# Fitting a helical minibinder to the strands of YabP

The starting design is a 91-residue helical minibinder that lays its second and third helices across the strands of YabP, a bacterial sporulation protein.

Target sequence: MAEEKKKGRHTLNMEERERVRIGGVMEVLSFDEDGIMMETTCGLLLLKGAGMHIGKLDLEAGDVVVDGSIDSMTYSDGTLAEKHSILGRLFR

Starting binder sequence: MSEIEKIKSKIFKEKLEKLQKILGELKERVASGDKSLTMKTLSEIVLEMFSIAFEMRRVVVNEEQRKIVREYAKKVLSLQRIAKKKVRENQ

Here is the predicted structure of the unmutated complex.
């Protein structure tokens, strides 16, 4: 069967600020103690919080589940310069 | 060093060795064009590497160990990117 060209629809569902189910994820760009950065079909998504980790990953479907204490979720349009600036800040 | 810190450092070293092994095995499978590597198995391997890296972070007791976790997180992400492309090309 021919592989579907689209990455799927981006969705974000958060439960109790402790679990975020994210669809339309194209790539996990970084993770550390302060945040997880993902490229989605709707731009770059930075999740910030405490004790966060990736609990589920499906690279084919583009699904990611993040568990932890969620403080913020921030989108940007994902220019190459913004990717490098954000990644540099997270990995200083 | 306290007894708790010694236990944490032992756990850190054990997890690092496991992460290094999985990373090396995935590198070899990607380089050799292993056709048994599917998107499903790649997802499972990458999730395991993420999980180990997060476990290492929980038991860090010094800045050197923290730096190591950051370095390996970058290695895991880089390999995931390369491997994903290779698996897609093989399908």

On helix 2, the binder's L47, F50 and F54 cover a largely hydrophobic patch that includes the target's V28, F31, I54 and L57, while its M39, L42 and S43 gather around the target's L59. Helix 3 sets L77 beside target F31, and its R81 forms a salt bridge with target E27.

All structures and binding effects here come from computation, not measurement. Each candidate is made from the working design, the best so far, and compared with it.

## Helix 2 and the loop beyond it

The first candidate carries N62T, and predicted binding stays about level. Position 62 lies in a binder loop, where neither asparagine nor threonine keeps steady contact with the target. The starting design remains the working design.

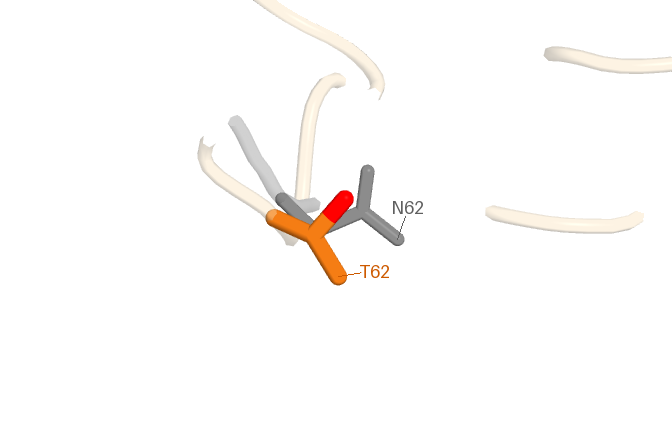
N62T, with no target residue near enough to draw; in the close-ups, the old side chain is gray, the new one orange and target residues blue. These views use one predicted model apiece and draw its polar contacts as dashes; only those that persist from model to model count as bonds in the text.

Carrying F50W, the modelled complex appears far less stable. The binder's F50 nestles among the target's V28, F31, I54 and L57, but with tryptophan no reliable binding arrangement emerges. The larger double ring probably overfills the space, so F50 stays.

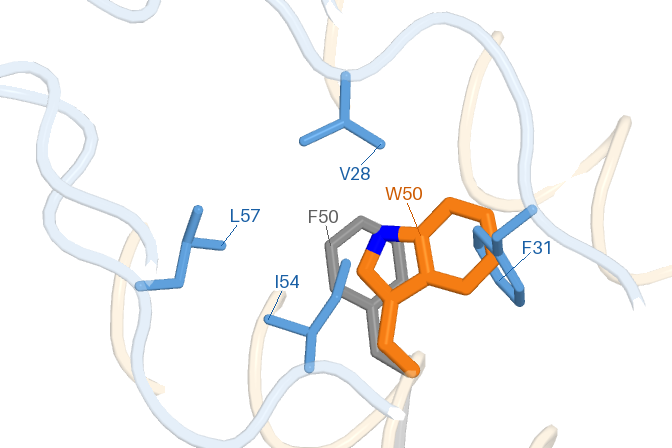
F50W, laid onto the earlier design's pose, with target V28, F31, I54 and L57.

L42P is predicted to be very detrimental to binding. The binder's L42 rests against target L59, and the variant cannot be placed on the target with confidence. Proline shortens the side chain and lacks the backbone NH that a helix uses for hydrogen bonding, so it may disturb both the contact and helix 2.

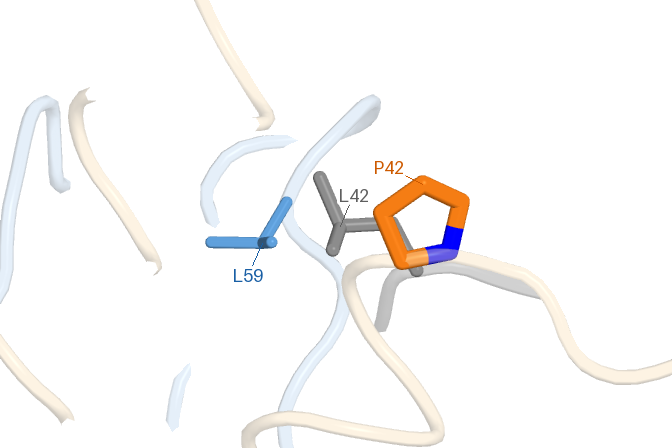
L42P, laid onto the earlier design's pose, with target L59.

Once S43E is made, the binder is expected to grip much more loosely. Its S43 hydrogen-bonds to the backbone of target L59, whereas the glutamate variant has no dependable pose. Glutamate is bulkier and cannot donate that bond in its charged form, and the target's acidic D58 and E60 may also repel it. Serine stays.

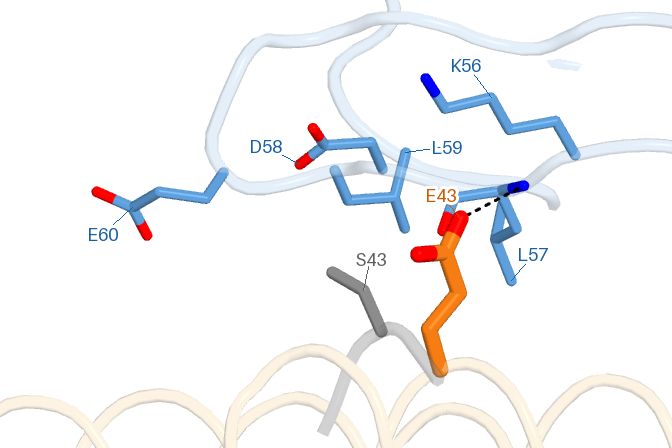
S43E with target K56, L57, D58, L59 and E60.

## Around the target's F31

For L77V, the computed verdict is weaker binding. From helix 3, the binder's leucine reaches target V28, S30 and F31, while valine meets only L29. The shorter side chain seems unable to fill the same space, and valine is also less suited to a helix.

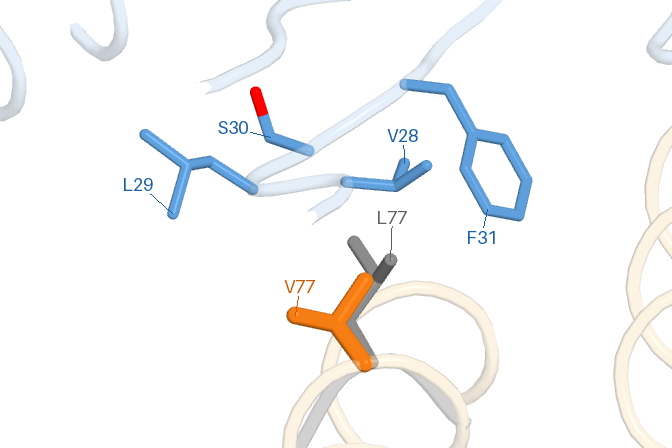
L77V with target V28, L29, S30 and F31.

With L77D, predicted binding falls sharply. Leucine's contacts with target V28, S30 and F31 give way to an uncertain pose. Burying a short, charged side chain against this greasy surface is probably costly, and L77 is retained.

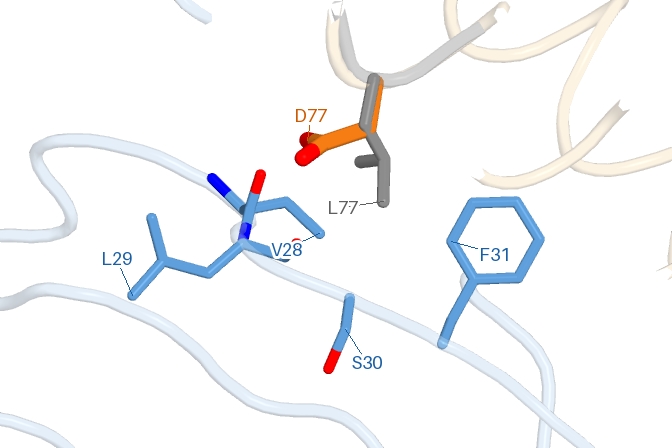
L77D, laid onto the earlier design's pose, with target V28, L29, S30 and F31.

The complex carrying F54V appears much less stable in the model. The binder's F54 spans target F31, M52, H53 and I54, and the valine variant finds no convincing fit. A small branched side chain likely leaves much of that broad surface uncovered.

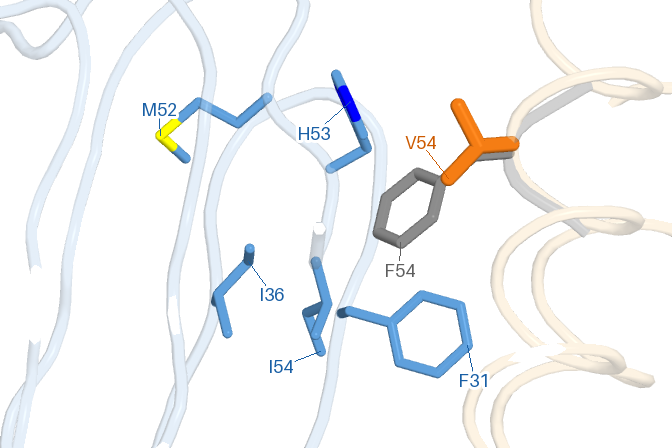
F54V, laid onto the earlier design's pose, with target F31, I36, M52, H53 and I54.

## Helix 1 and the neighbourhood of target L59

I4E is likely beneficial for predicted binding. Neither isoleucine nor glutamate at this helix 1 position holds a contact with the target, so contacts do not explain the gain. One possibility is that glutamate stabilizes the binder, since negative charge suits the first turn of a helix. This candidate becomes the working design.

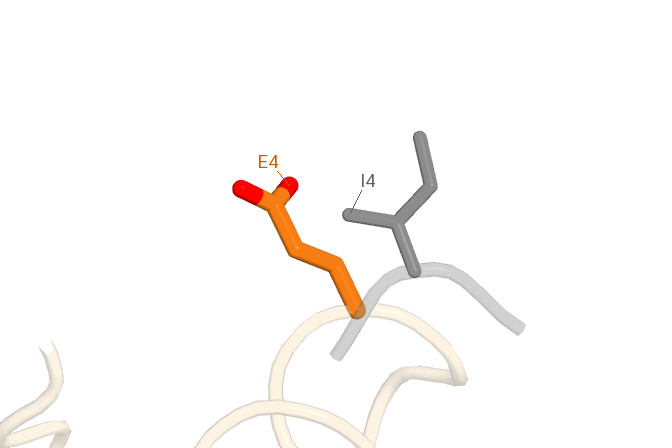
I4E, with no target residue near enough to draw.

With S43I in place, the expected grip is far looser. In the working design, the binder's S43 both touches target L59 and hydrogen-bonds to its backbone; with isoleucine, the placement becomes unreliable. Like glutamate, isoleucine is larger and lacks the hydroxyl, suggesting that this spot needs a small hydrogen-bond donor.

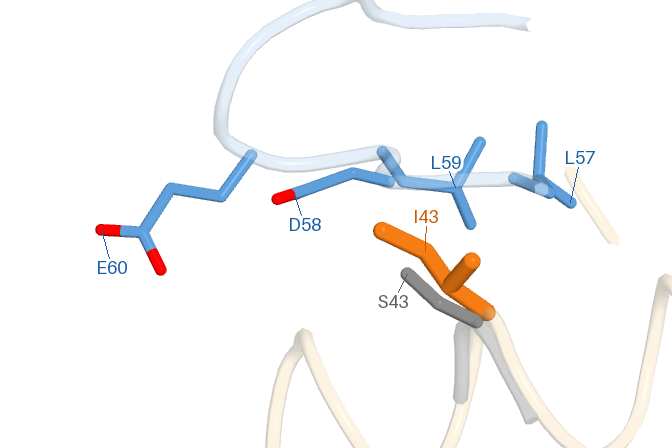
S43I, laid onto the earlier design's pose, with target L57, D58, L59 and E60.

The prediction for K84M comes out unfavourable. On helix 3, the binder's K84 hydrogen-bonds to the backbone of target M26, while methionine leans against target L59 instead. That nonpolar contact apparently does not repay the lost bond, and lysine stays.

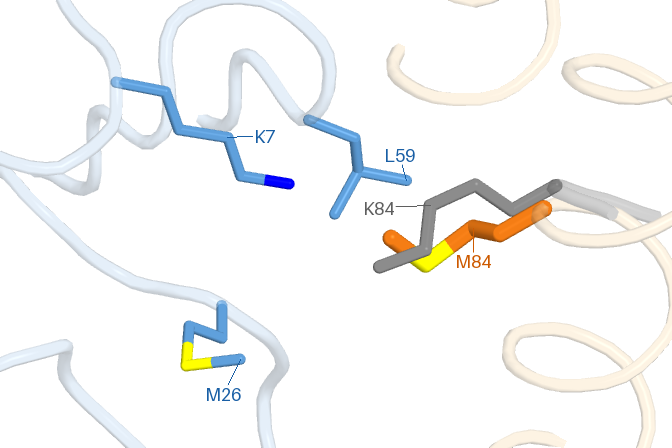
K84M with target K7, M26 and L59.

## The hydrophobic centre

F54L sends predicted binding steeply downward. The binder's F54 now lies against target F31, D32, H53 and I54, and leucine yields no trustworthy pose. Taken with the valine result, this suggests that hydrophobicity is not enough here and that the ring's size and flat shape matter.

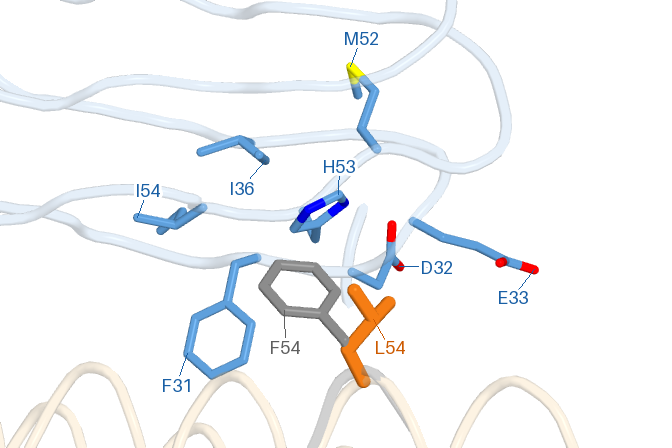
F54L, laid onto the earlier design's pose, with target F31, D32, E33, I36, M52, H53 and I54.

Carrying L47V, the computed complex looks far less stable. The binder's L47 lies along the target strand from I54 through G55 and K56 to L57, but the valine variant has no well-defined placement. Leucine's extra reach may be needed beside a glycine, which has no side chain to fill the gap.

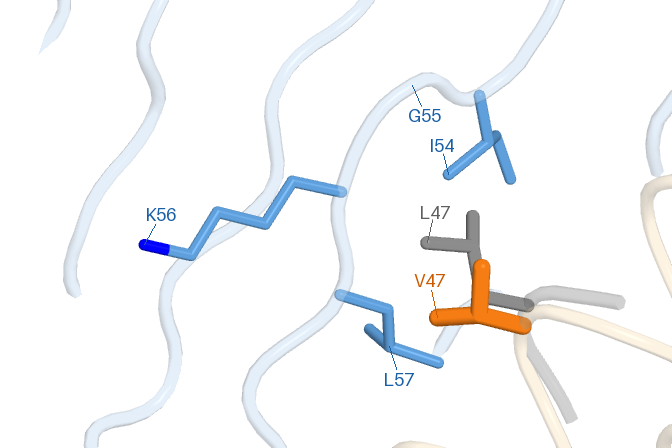
L47V with target I54, G55, K56 and L57.

L77F is expected to be strongly detrimental to binding. Where the binder's leucine fits against target V28, S30 and F31, phenylalanine leaves the pose in doubt, perhaps through crowding. Smaller, charged and larger replacements have all fared worse, pointing to a close match for leucine's shape. The working design still carries I4E alone.

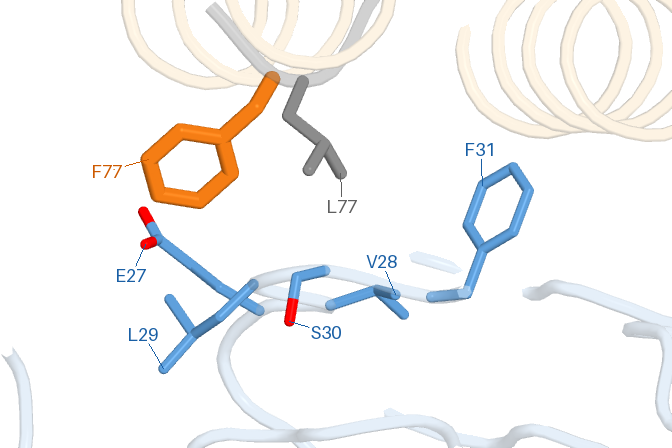
L77F with target E27, V28, L29, S30 and F31.

## The rim and outer positions

Once R57Q is made, the binder is predicted to grip more tightly. The binder's R57 touches target E33 in the starting design but has no lasting contact in the working design. Glutamine settles against target D32 and E33 and hydrogen-bonds to the E33 backbone. Although arginine looks like the natural partner for acidic residues, the shorter amide seems better placed to reach the main chain. R57Q joins I4E in the working design.

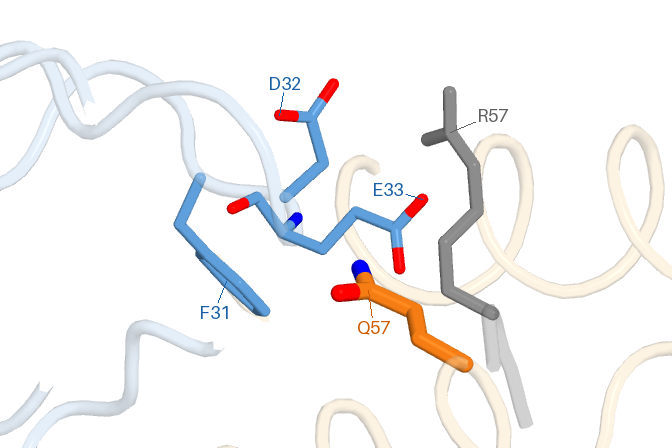
R57Q with target F31, D32 and E33.

The computed verdict on S51T is little change. Serine at this helix 2 position makes no persistent contact with the target, and threonine only grazes target I54. The added methyl group seems to bury too little surface to matter, so S51 remains.

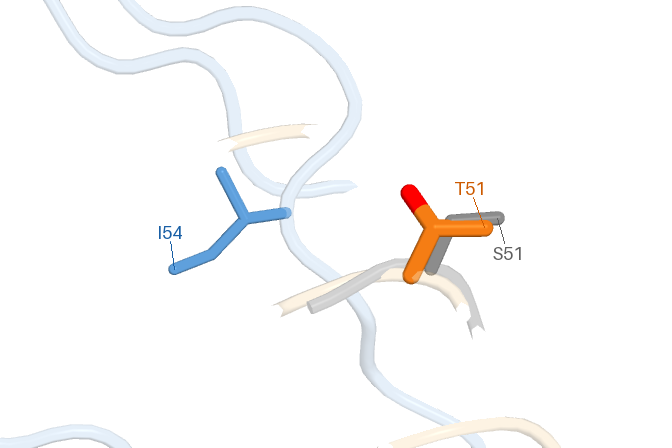
S51T with target I54.

K8R moves predicted binding neither clearly up nor down. This helix 1 substitution preserves the positive charge, and neither side chain engages the target steadily. It is not carried forward.

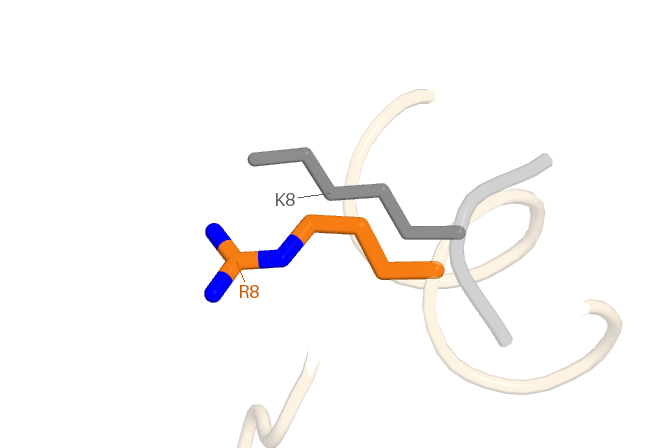
K8R, with no target residue near enough to draw.

Carrying K84M, now alongside I4E and R57Q, the modelled complex appears less stable than the working design. Methionine again trades the hydrogen bond to the target's M26 backbone for contact with target L59. The binder also loses Q57's bond to the target's E33 backbone and R81's packing against target E27. The repeat supports the idea that K84 helps anchor the interface.

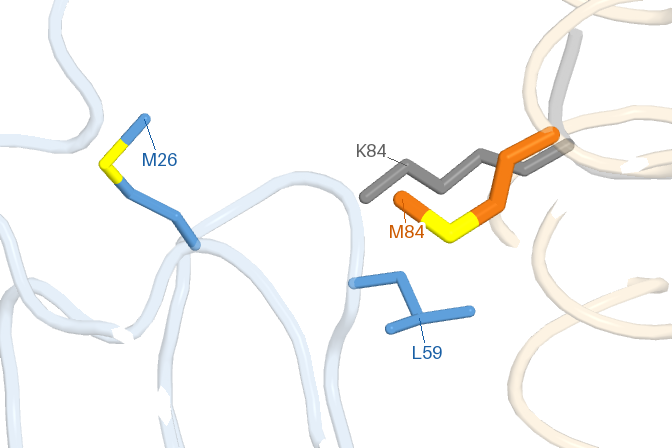
K84M with target M26 and L59.

## The whole interface

The best design overall combines I4E and R57Q. Its predicted binding is far better than the starting design's, and its interface is modelled with confidence.

Final binder sequence: MSEEEKIKSKIFKEKLEKLQKILGELKERVASGDKSLTMKTLSEIVLEMFSIAFEMQRVVVNEEQRKIVREYAKKVLSLQRIAKKKVRENQ

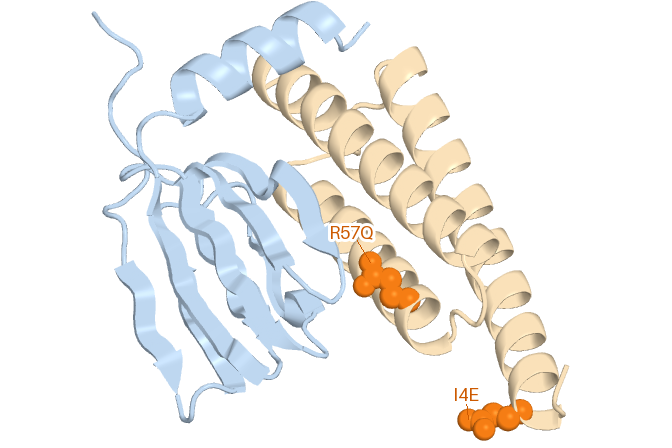
The final complex, with the target pale blue, the binder pale orange and side chains that differ from the start as orange spheres.

The predictions favor a closely fitted hydrophobic centre over the target's V28, F31, I54 and L57. On the binder, that means phenylalanine at 50 and 54 and leucine at 47 and 77, with L42 against target L59.

Around that centre, they favor side chains that hydrogen-bond to the target's backbone: a small serine at 43 for L59, glutamine at 57 for E33 and lysine at 84 for M26. The binder's R81 keeps its salt bridge with target E27, though its contribution is untested. Away from the interface, glutamate is preferred to isoleucine at binder position 4, while the conservative substitutions at 8, 51 and 62 make little difference.

The changes to avoid, by these predictions, are shrinking or enlarging the central side chains, burying a charge at 77, putting proline into helix 2, adding bulk at 43 and exchanging a backbone hydrogen bond for a nonpolar contact.